Biochemist: The target is a bacterial CarD-like/TRCF RNAP-interacting domain-containing protein.

Target sequence: MSAEKFYDFIVGQKAVYPCHGVGTIENIEECSIGGAQQDFYVLKIHSTGAKVMVPTRAAKTVGLRSVISLPDVEKVFQILQSPSKKSTATWNRRFRALNDKLNTGDLVEIAEVLRDLSSLSSDKELSFGEKKMLERARNMLVSEISVARGEEKSVIEHELNHILFAI

Starting minibinder: PKYNFEYAENPEEAVEELFEGKSPEEAVKVYKEVVEDFLETKNKTYAMAALLAFNVAMEKAEKDPKLKKKVLKLYFEIDDEYEILKNQ

Structural biologist: Every structure and outcome here is a model's prediction, plausible but unverified by measurement.

Biochemist: What does the first trial, D79I, do?

Structural biologist: Asp79, in the binder's fourth helix, hydrogen-bonds to the target's Gln38 and forms a salt bridge with its Arg57. The mutant scores below the starting design, which remains the current lead. Isoleucine touches both residues but can make neither polar bond, which probably explains the drop.

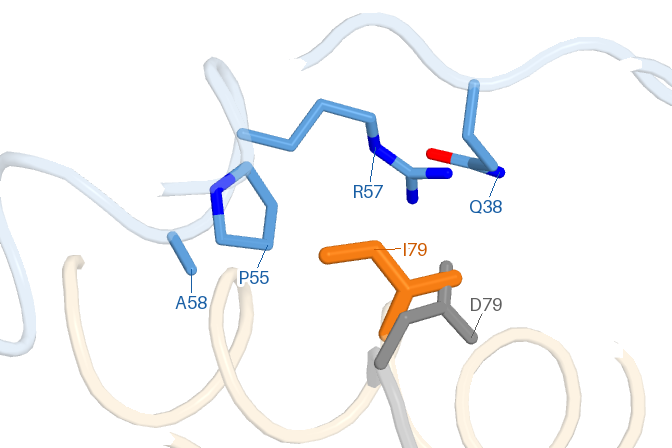
D79I near Gln38 and Arg57, with the old side chain gray, the new one orange and target residues blue. The close-ups each come from a single predicted structure, whose polar contacts are dashed; a bond that most other predictions lack is treated as absent in the text.

Biochemist: What about M48Y with F54W?

Structural biologist: Both sit in the third helix, Met48 against the target's Tyr17, Pro18, Cys19 and Val62, and Phe54 against its Phe40. The pair underperforms badly in silico and is dropped. The model cannot place this binder reliably; either larger ring might crowd the interface.

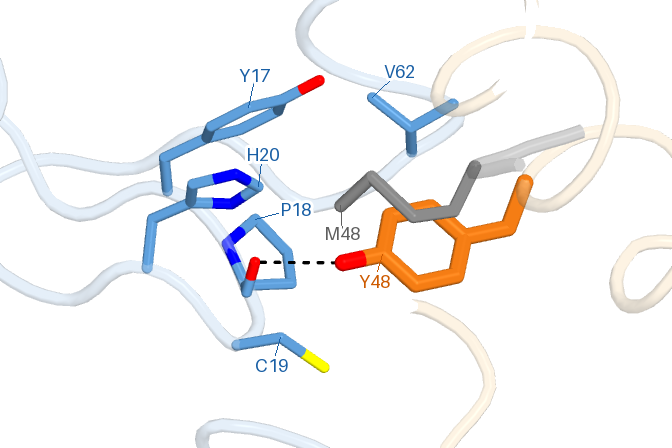
M48Y beside the target's Tyr17, Pro18, Cys19 and Val62.

Biochemist: And E9F with Y75F?

Structural biologist: Glu9, in a loop, makes a backbone hydrogen bond to the target's Arg136, while Tyr75, in the fourth helix, rests on its Phe40 and Pro55. This design scores above the start and becomes the current lead. Phe9 adds a backbone bond to the target's Asn99, and Phe75 adds contact with its Gln38. The loop may be better anchored, but neither mutation can be credited alone.

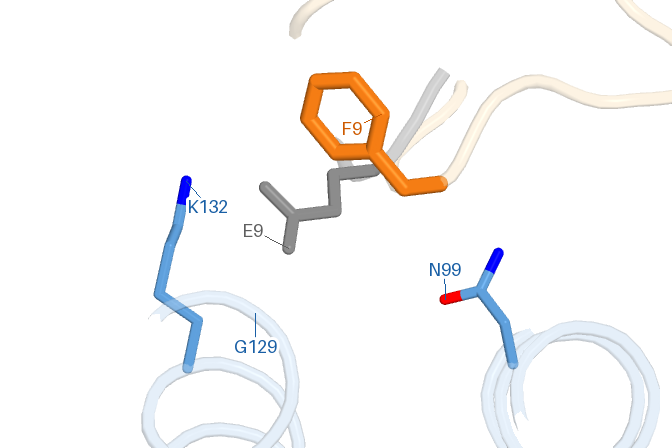
E9F near the target's Asn99, Gly129 and Lys132.

Biochemist: How does L85E fare?

Structural biologist: Leu85, late in the fourth helix, leans on the target's Thr61. The mutant falls far below the current lead. Glutamate makes no lasting contact, and the binder's Tyr82 loses the target's Val62. A charge seems a poor substitute for nonpolar cover here.

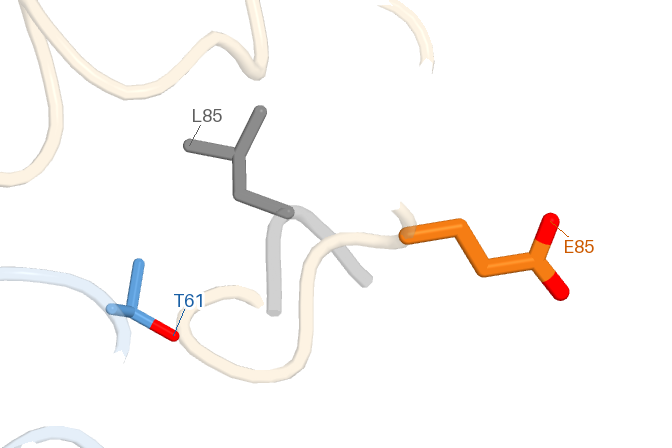
L85E beside the target's Thr61.

Biochemist: What happens with K44P?

Structural biologist: Lys44, in the third helix, only grazes the target's Thr61. The proline version underperforms in silico and is set aside. That contact fades, and the binder's Met48 loses the target's Tyr17. Proline lacks a backbone amide hydrogen and restricts the chain, so it may disturb the helix.

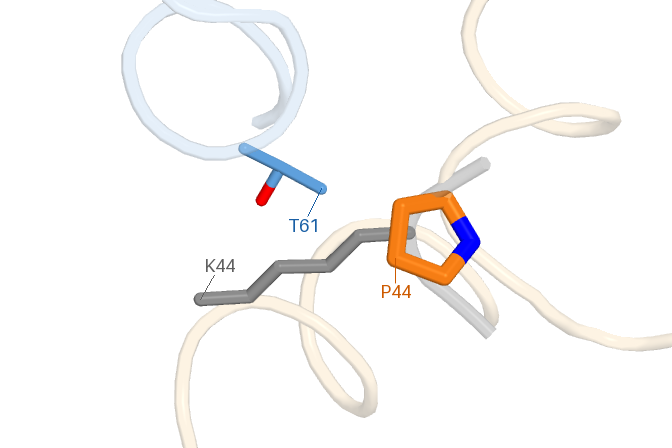
K44P near the target's Thr61.

Biochemist: And reversing a charge with E12K?

Structural biologist: Glu12, in the first helix, touches and hydrogen-bonds to the target's His20. The mutant outperforms the current lead in silico and replaces it. Lysine gives up the bond but lies against both His20 and Cys19, and the binder's Tyr7 gains the target's Arg96. Its long hydrocarbon stem may suit this patch better.

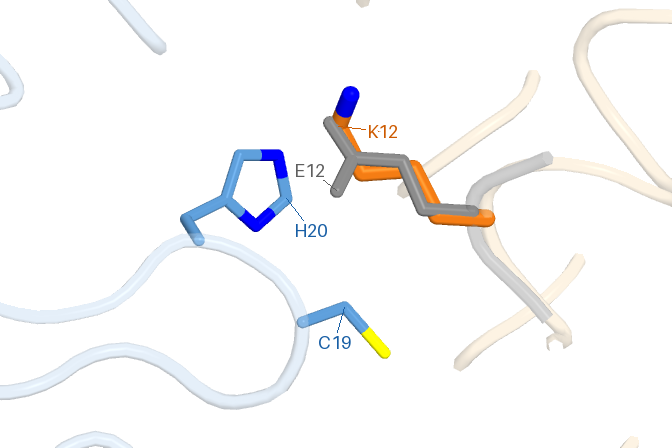
E12K beside the target's Cys19 and His20.

Biochemist: What do L51F and F54M do together?

Structural biologist: In the third helix, Leu51 meets the target's Pro55 and Val62, and Phe54 its Phe40. The result scores far below the current lead and is discarded. Met54 retains Phe40, and Phe51 additionally reaches the target's Tyr17, Met53 and Val54, but the binder's fourth helix loses several contacts. The new ring might wedge that helix away, though its effect isn't isolated.

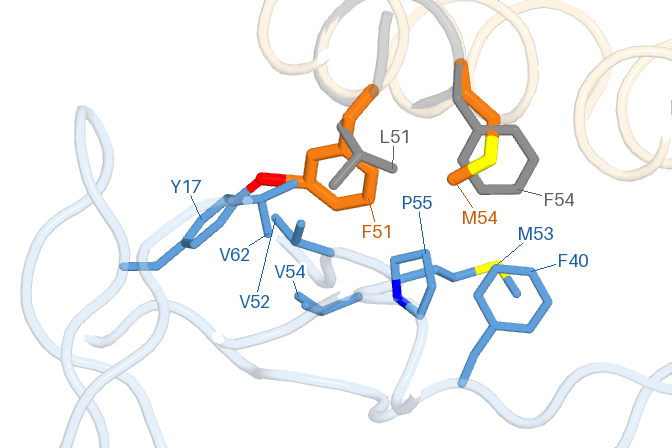
L51F and F54M among the target's Tyr17, Phe40, Met53, Pro55 and Val62.

Biochemist: What about Y82A?

Structural biologist: Tyr82, in the fourth helix, covers the target's Ala58, Thr61 and Val62, with a backbone hydrogen bond involving Thr61. Alanine underperforms by a wide margin in silico. It holds none of these contacts, probably because a methyl group cannot span the surface the ring covered.

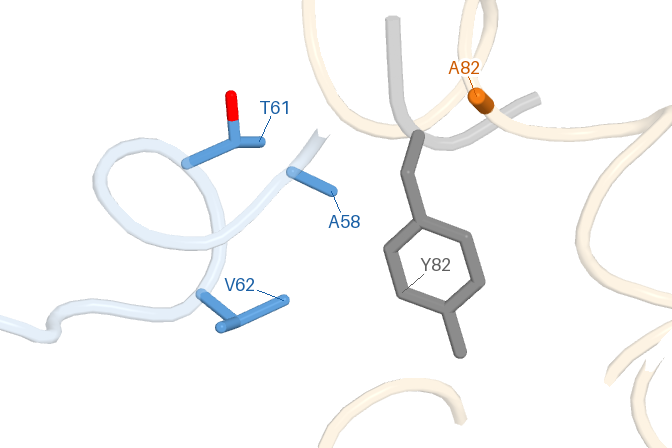
Y82A facing the target's Ala58, Thr61 and Val62.

Biochemist: And F9E with M48F?

Structural biologist: In the current lead, Phe9 rests on the target's Phe95 and Asn99, and Met48 on its Tyr17 and Val62. The pair scores about level, so nothing is carried forward. Glu9 merely brushes Asn99, while Phe48 adds the target's Pro18 and Cys19. A loss and a gain may cancel, or both may matter little.

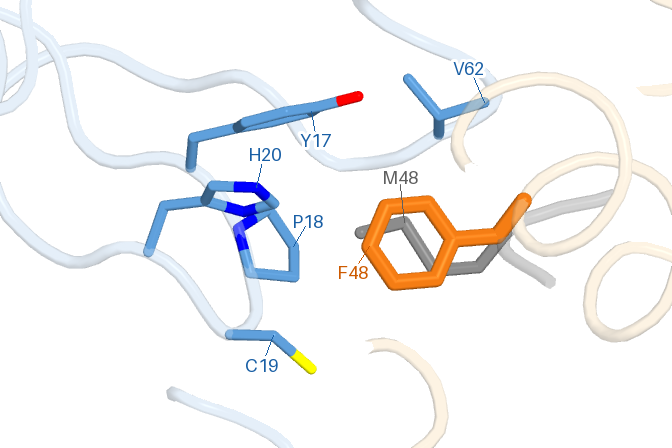
M48F beside the target's Tyr17, Pro18, Cys19 and Val62.

Biochemist: How about A47I?

Structural biologist: Ala47, in the third helix, has only marginal contact with the target's Val62. The mutant scores well below the current lead. Isoleucine finds no stable partner on the target, and the binder's Asp79 and Tyr82 lose contacts. Perhaps the extra bulk upsets the packing between the binder's own helices.

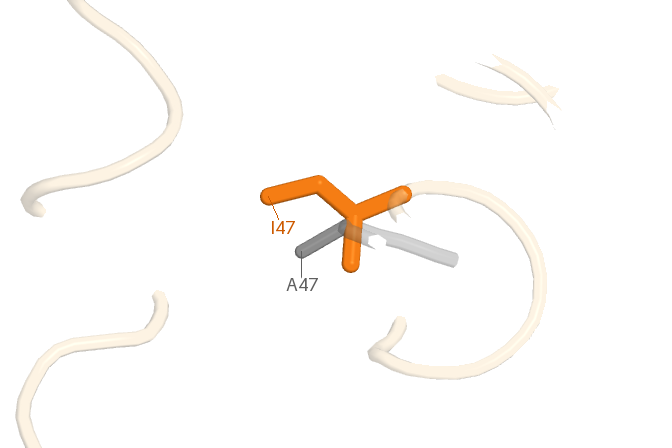
A47I, with no target residue close enough to be drawn.

Biochemist: What comes of F54Y with L85M?

Structural biologist: Phe54 touches the target's Phe40, and Leu85 its Thr61. In silico, the combination underperforms heavily and is not kept. Tyr54 extends to the target's Met53 and Pro55, but Met85 hardly reaches Thr61, and the binder's Phe75 loses Phe40. Either the added hydroxyl or the looser cover on Thr61 could be responsible.

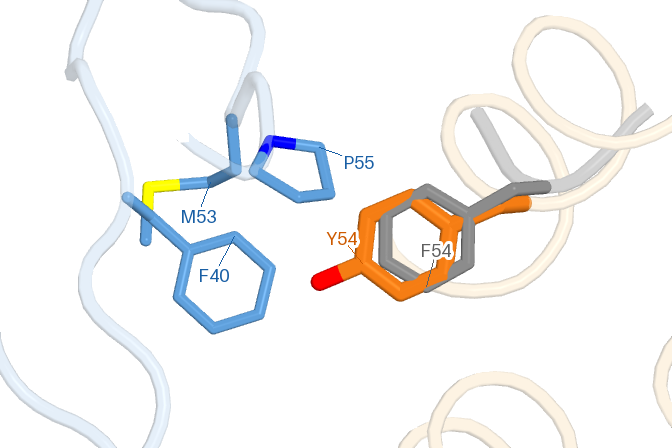
F54Y near the target's Phe40, Met53 and Pro55.

Biochemist: And Y7Q with N55F?

Structural biologist: Tyr7, in a loop, lies on the target's Arg96. Asn55, in the third helix, touches the target's Val52 and Met53 and hydrogen-bonds to the Met53 backbone. This design lands far below the current lead, and its docking is uncertain. Phenylalanine cannot supply that bond to the target's strand, a plausible cause, though losing Tyr7 may contribute.

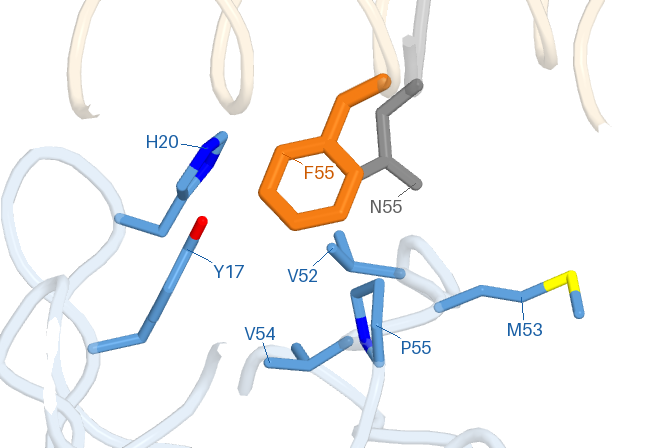
N55F near the target's Tyr17, Val52 and Met53.

Biochemist: What about P1H with D79Q?

Structural biologist: Pro1, at the binder's tip, has no regular target contact; Asp79 bonds to the target's Gln38 and Arg57. Together the mutations score far below the current lead. His1 also stays clear, while Gln79 keeps the hydrogen bond but loses the salt bridge. Alongside D79I, this suggests the negative charge matters.

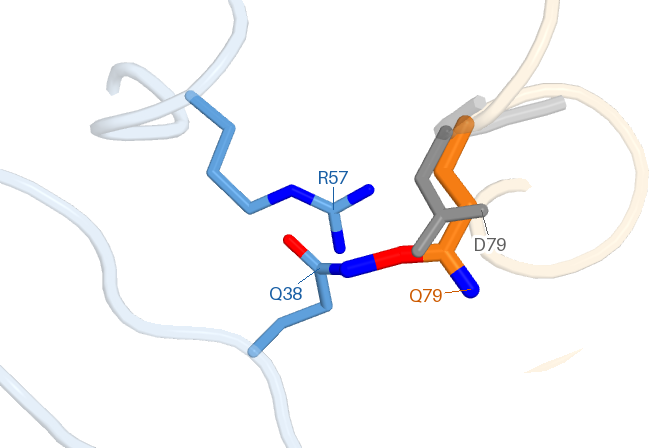
D79Q beside the target's Gln38 and Arg57.

Biochemist: How do M58Y and L72V fare?

Structural biologist: Met58, in the third helix, skims the target's Met53. Leu72, in the fourth, nestles against its Cys31, Ile33 and Phe40. The pair underperforms sharply in silico. Tyr58 settles on Met53, but Val72 no longer reaches Cys31. Valine is shorter and less suited to helices, although the tyrosine could also be the cause.

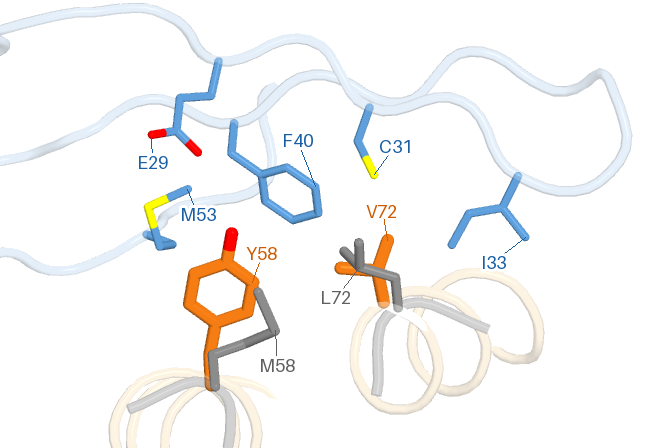
L72V and M58Y near the target's Cys31, Ile33, Phe40 and Met53.

Biochemist: And F9Y with L85I?

Structural biologist: Phe9 contacts the target's Phe95 and Asn99, and Leu85 its Thr61. The design scores far below the current lead. Tyr9 keeps Phe95 but trades Asn99 for the target's Phe128, Gly129 and Lys132, while Ile85 slips off Thr61. Every replacement at binder position 85 has weakened that contact, so leucine's shape may matter, but the shifted loop could also count.

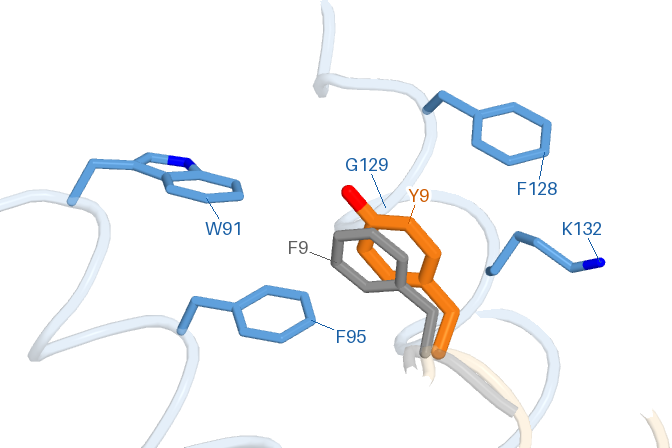
F9Y near the target's Phe95, Phe128, Gly129 and Lys132, with the old binder laid onto the new pose.

Biochemist: What does Y82V do?

Structural biologist: It replaces the ring spanning the target's Ala58, Thr61 and Val62. The mutant underperforms severely in silico, so Tyr82 stays. Valine reaches only Ala58, and the binder's Leu85 loses Thr61. As with alanine, a small nonpolar side chain appears insufficient.

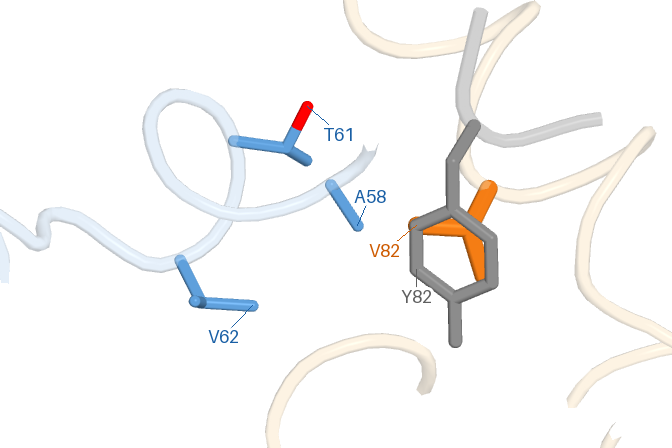
Y82V facing the target's Ala58, Thr61 and Val62.

Biochemist: What about M48V with F75Y?

Structural biologist: Met48 touches the target's Tyr17 and Val62, and Phe75 its Gln38, Phe40 and Pro55. The pair scores above the current lead and takes its place. Val48 retains only Val62, and the restored Tyr75 keeps Phe40 and Pro55. These reduced contacts don't explain the gain, and neither mutation is tested alone.

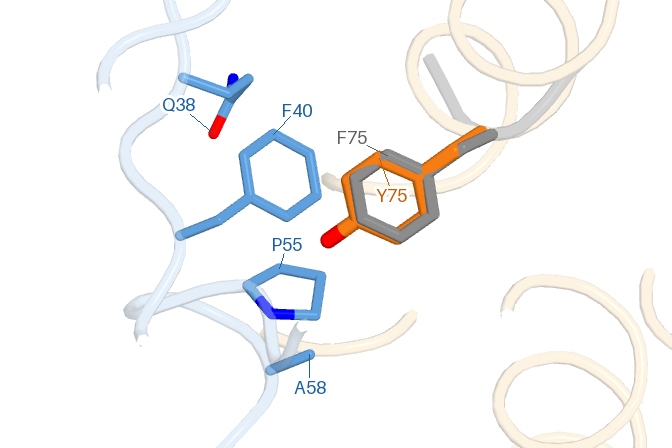
F75Y near the target's Gln38, Phe40 and Pro55.

Biochemist: And V48Q with L51I?

Structural biologist: Both old residues touch the target's Val62, and Leu51 also meets its Pro55. The design scores roughly even with the current lead, which stays. Gln48 and Ile51 preserve the same contacts, suggesting some freedom at these positions.

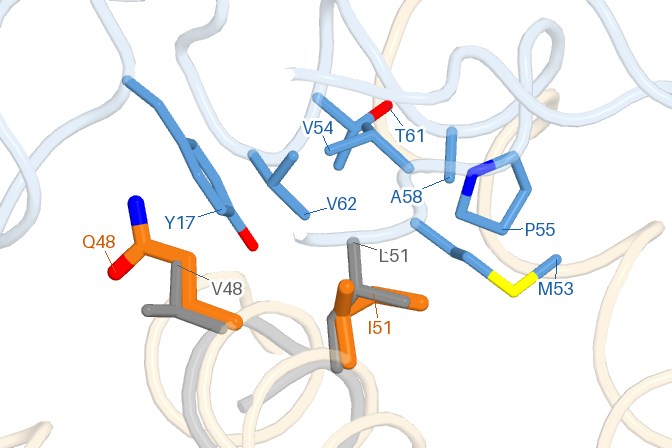
L51I and V48Q near the target's Pro55 and Val62.

Biochemist: Which design is best overall?

Structural biologist: The one carrying E9F, E12K and M48V, with Tyr75 restored. It scores far above the start, and its interface is predicted with confidence.

Final sequence: PKYNFEYAFNPKEAVEELFEGKSPEEAVKVYKEVVEDFLETKNKTYAVAALLAFNVAMEKAEKDPKLKKKVLKLYFEIDDEYEILKNQ

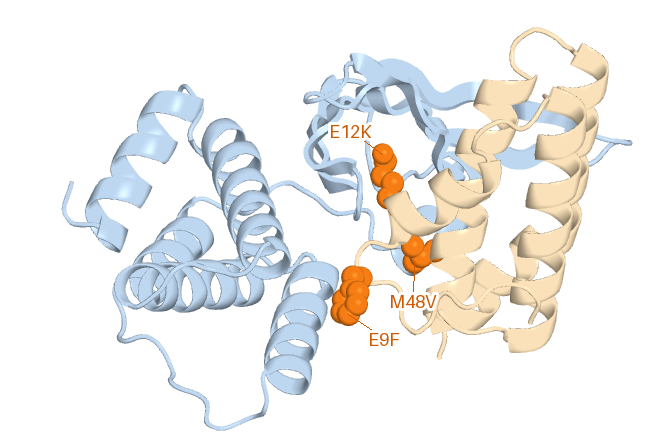
The final complex, with the target pale blue, the binder pale orange and side chains that differ from the start as orange spheres.

Biochemist: So what does this target want from a binder?

Structural biologist: The predictions favor an interface carried mainly by the binder's third and fourth helices. The clearest preferences are the large ring of Tyr82 across the target's Ala58, Thr61 and Val62, Leu85 on its Thr61, and a negative charge at Asp79 facing its Gln38 and Arg57.

Paired mutations more tentatively support Phe54 and Leu72 around the target's Phe40, a leucine-sized residue at binder position 51, and Asn55 bonding to the target's Met53 backbone. Binder position 75 accommodates either aromatic ring tried, and 48 tolerates varied side chains. Nearer the binder's N-terminus, lysine is favored at 12, against the target's Cys19 and His20; Phe9 lies on the target's Phe95, though its own benefit is uncertain.

The predictions argue against proline at binder position 44, bulk at 47, small residues at 82, glutamate at 85 and a neutral residue at 79. Added rings in the third helix also call for caution, since touching more of the target in one place often comes with lost contacts in another.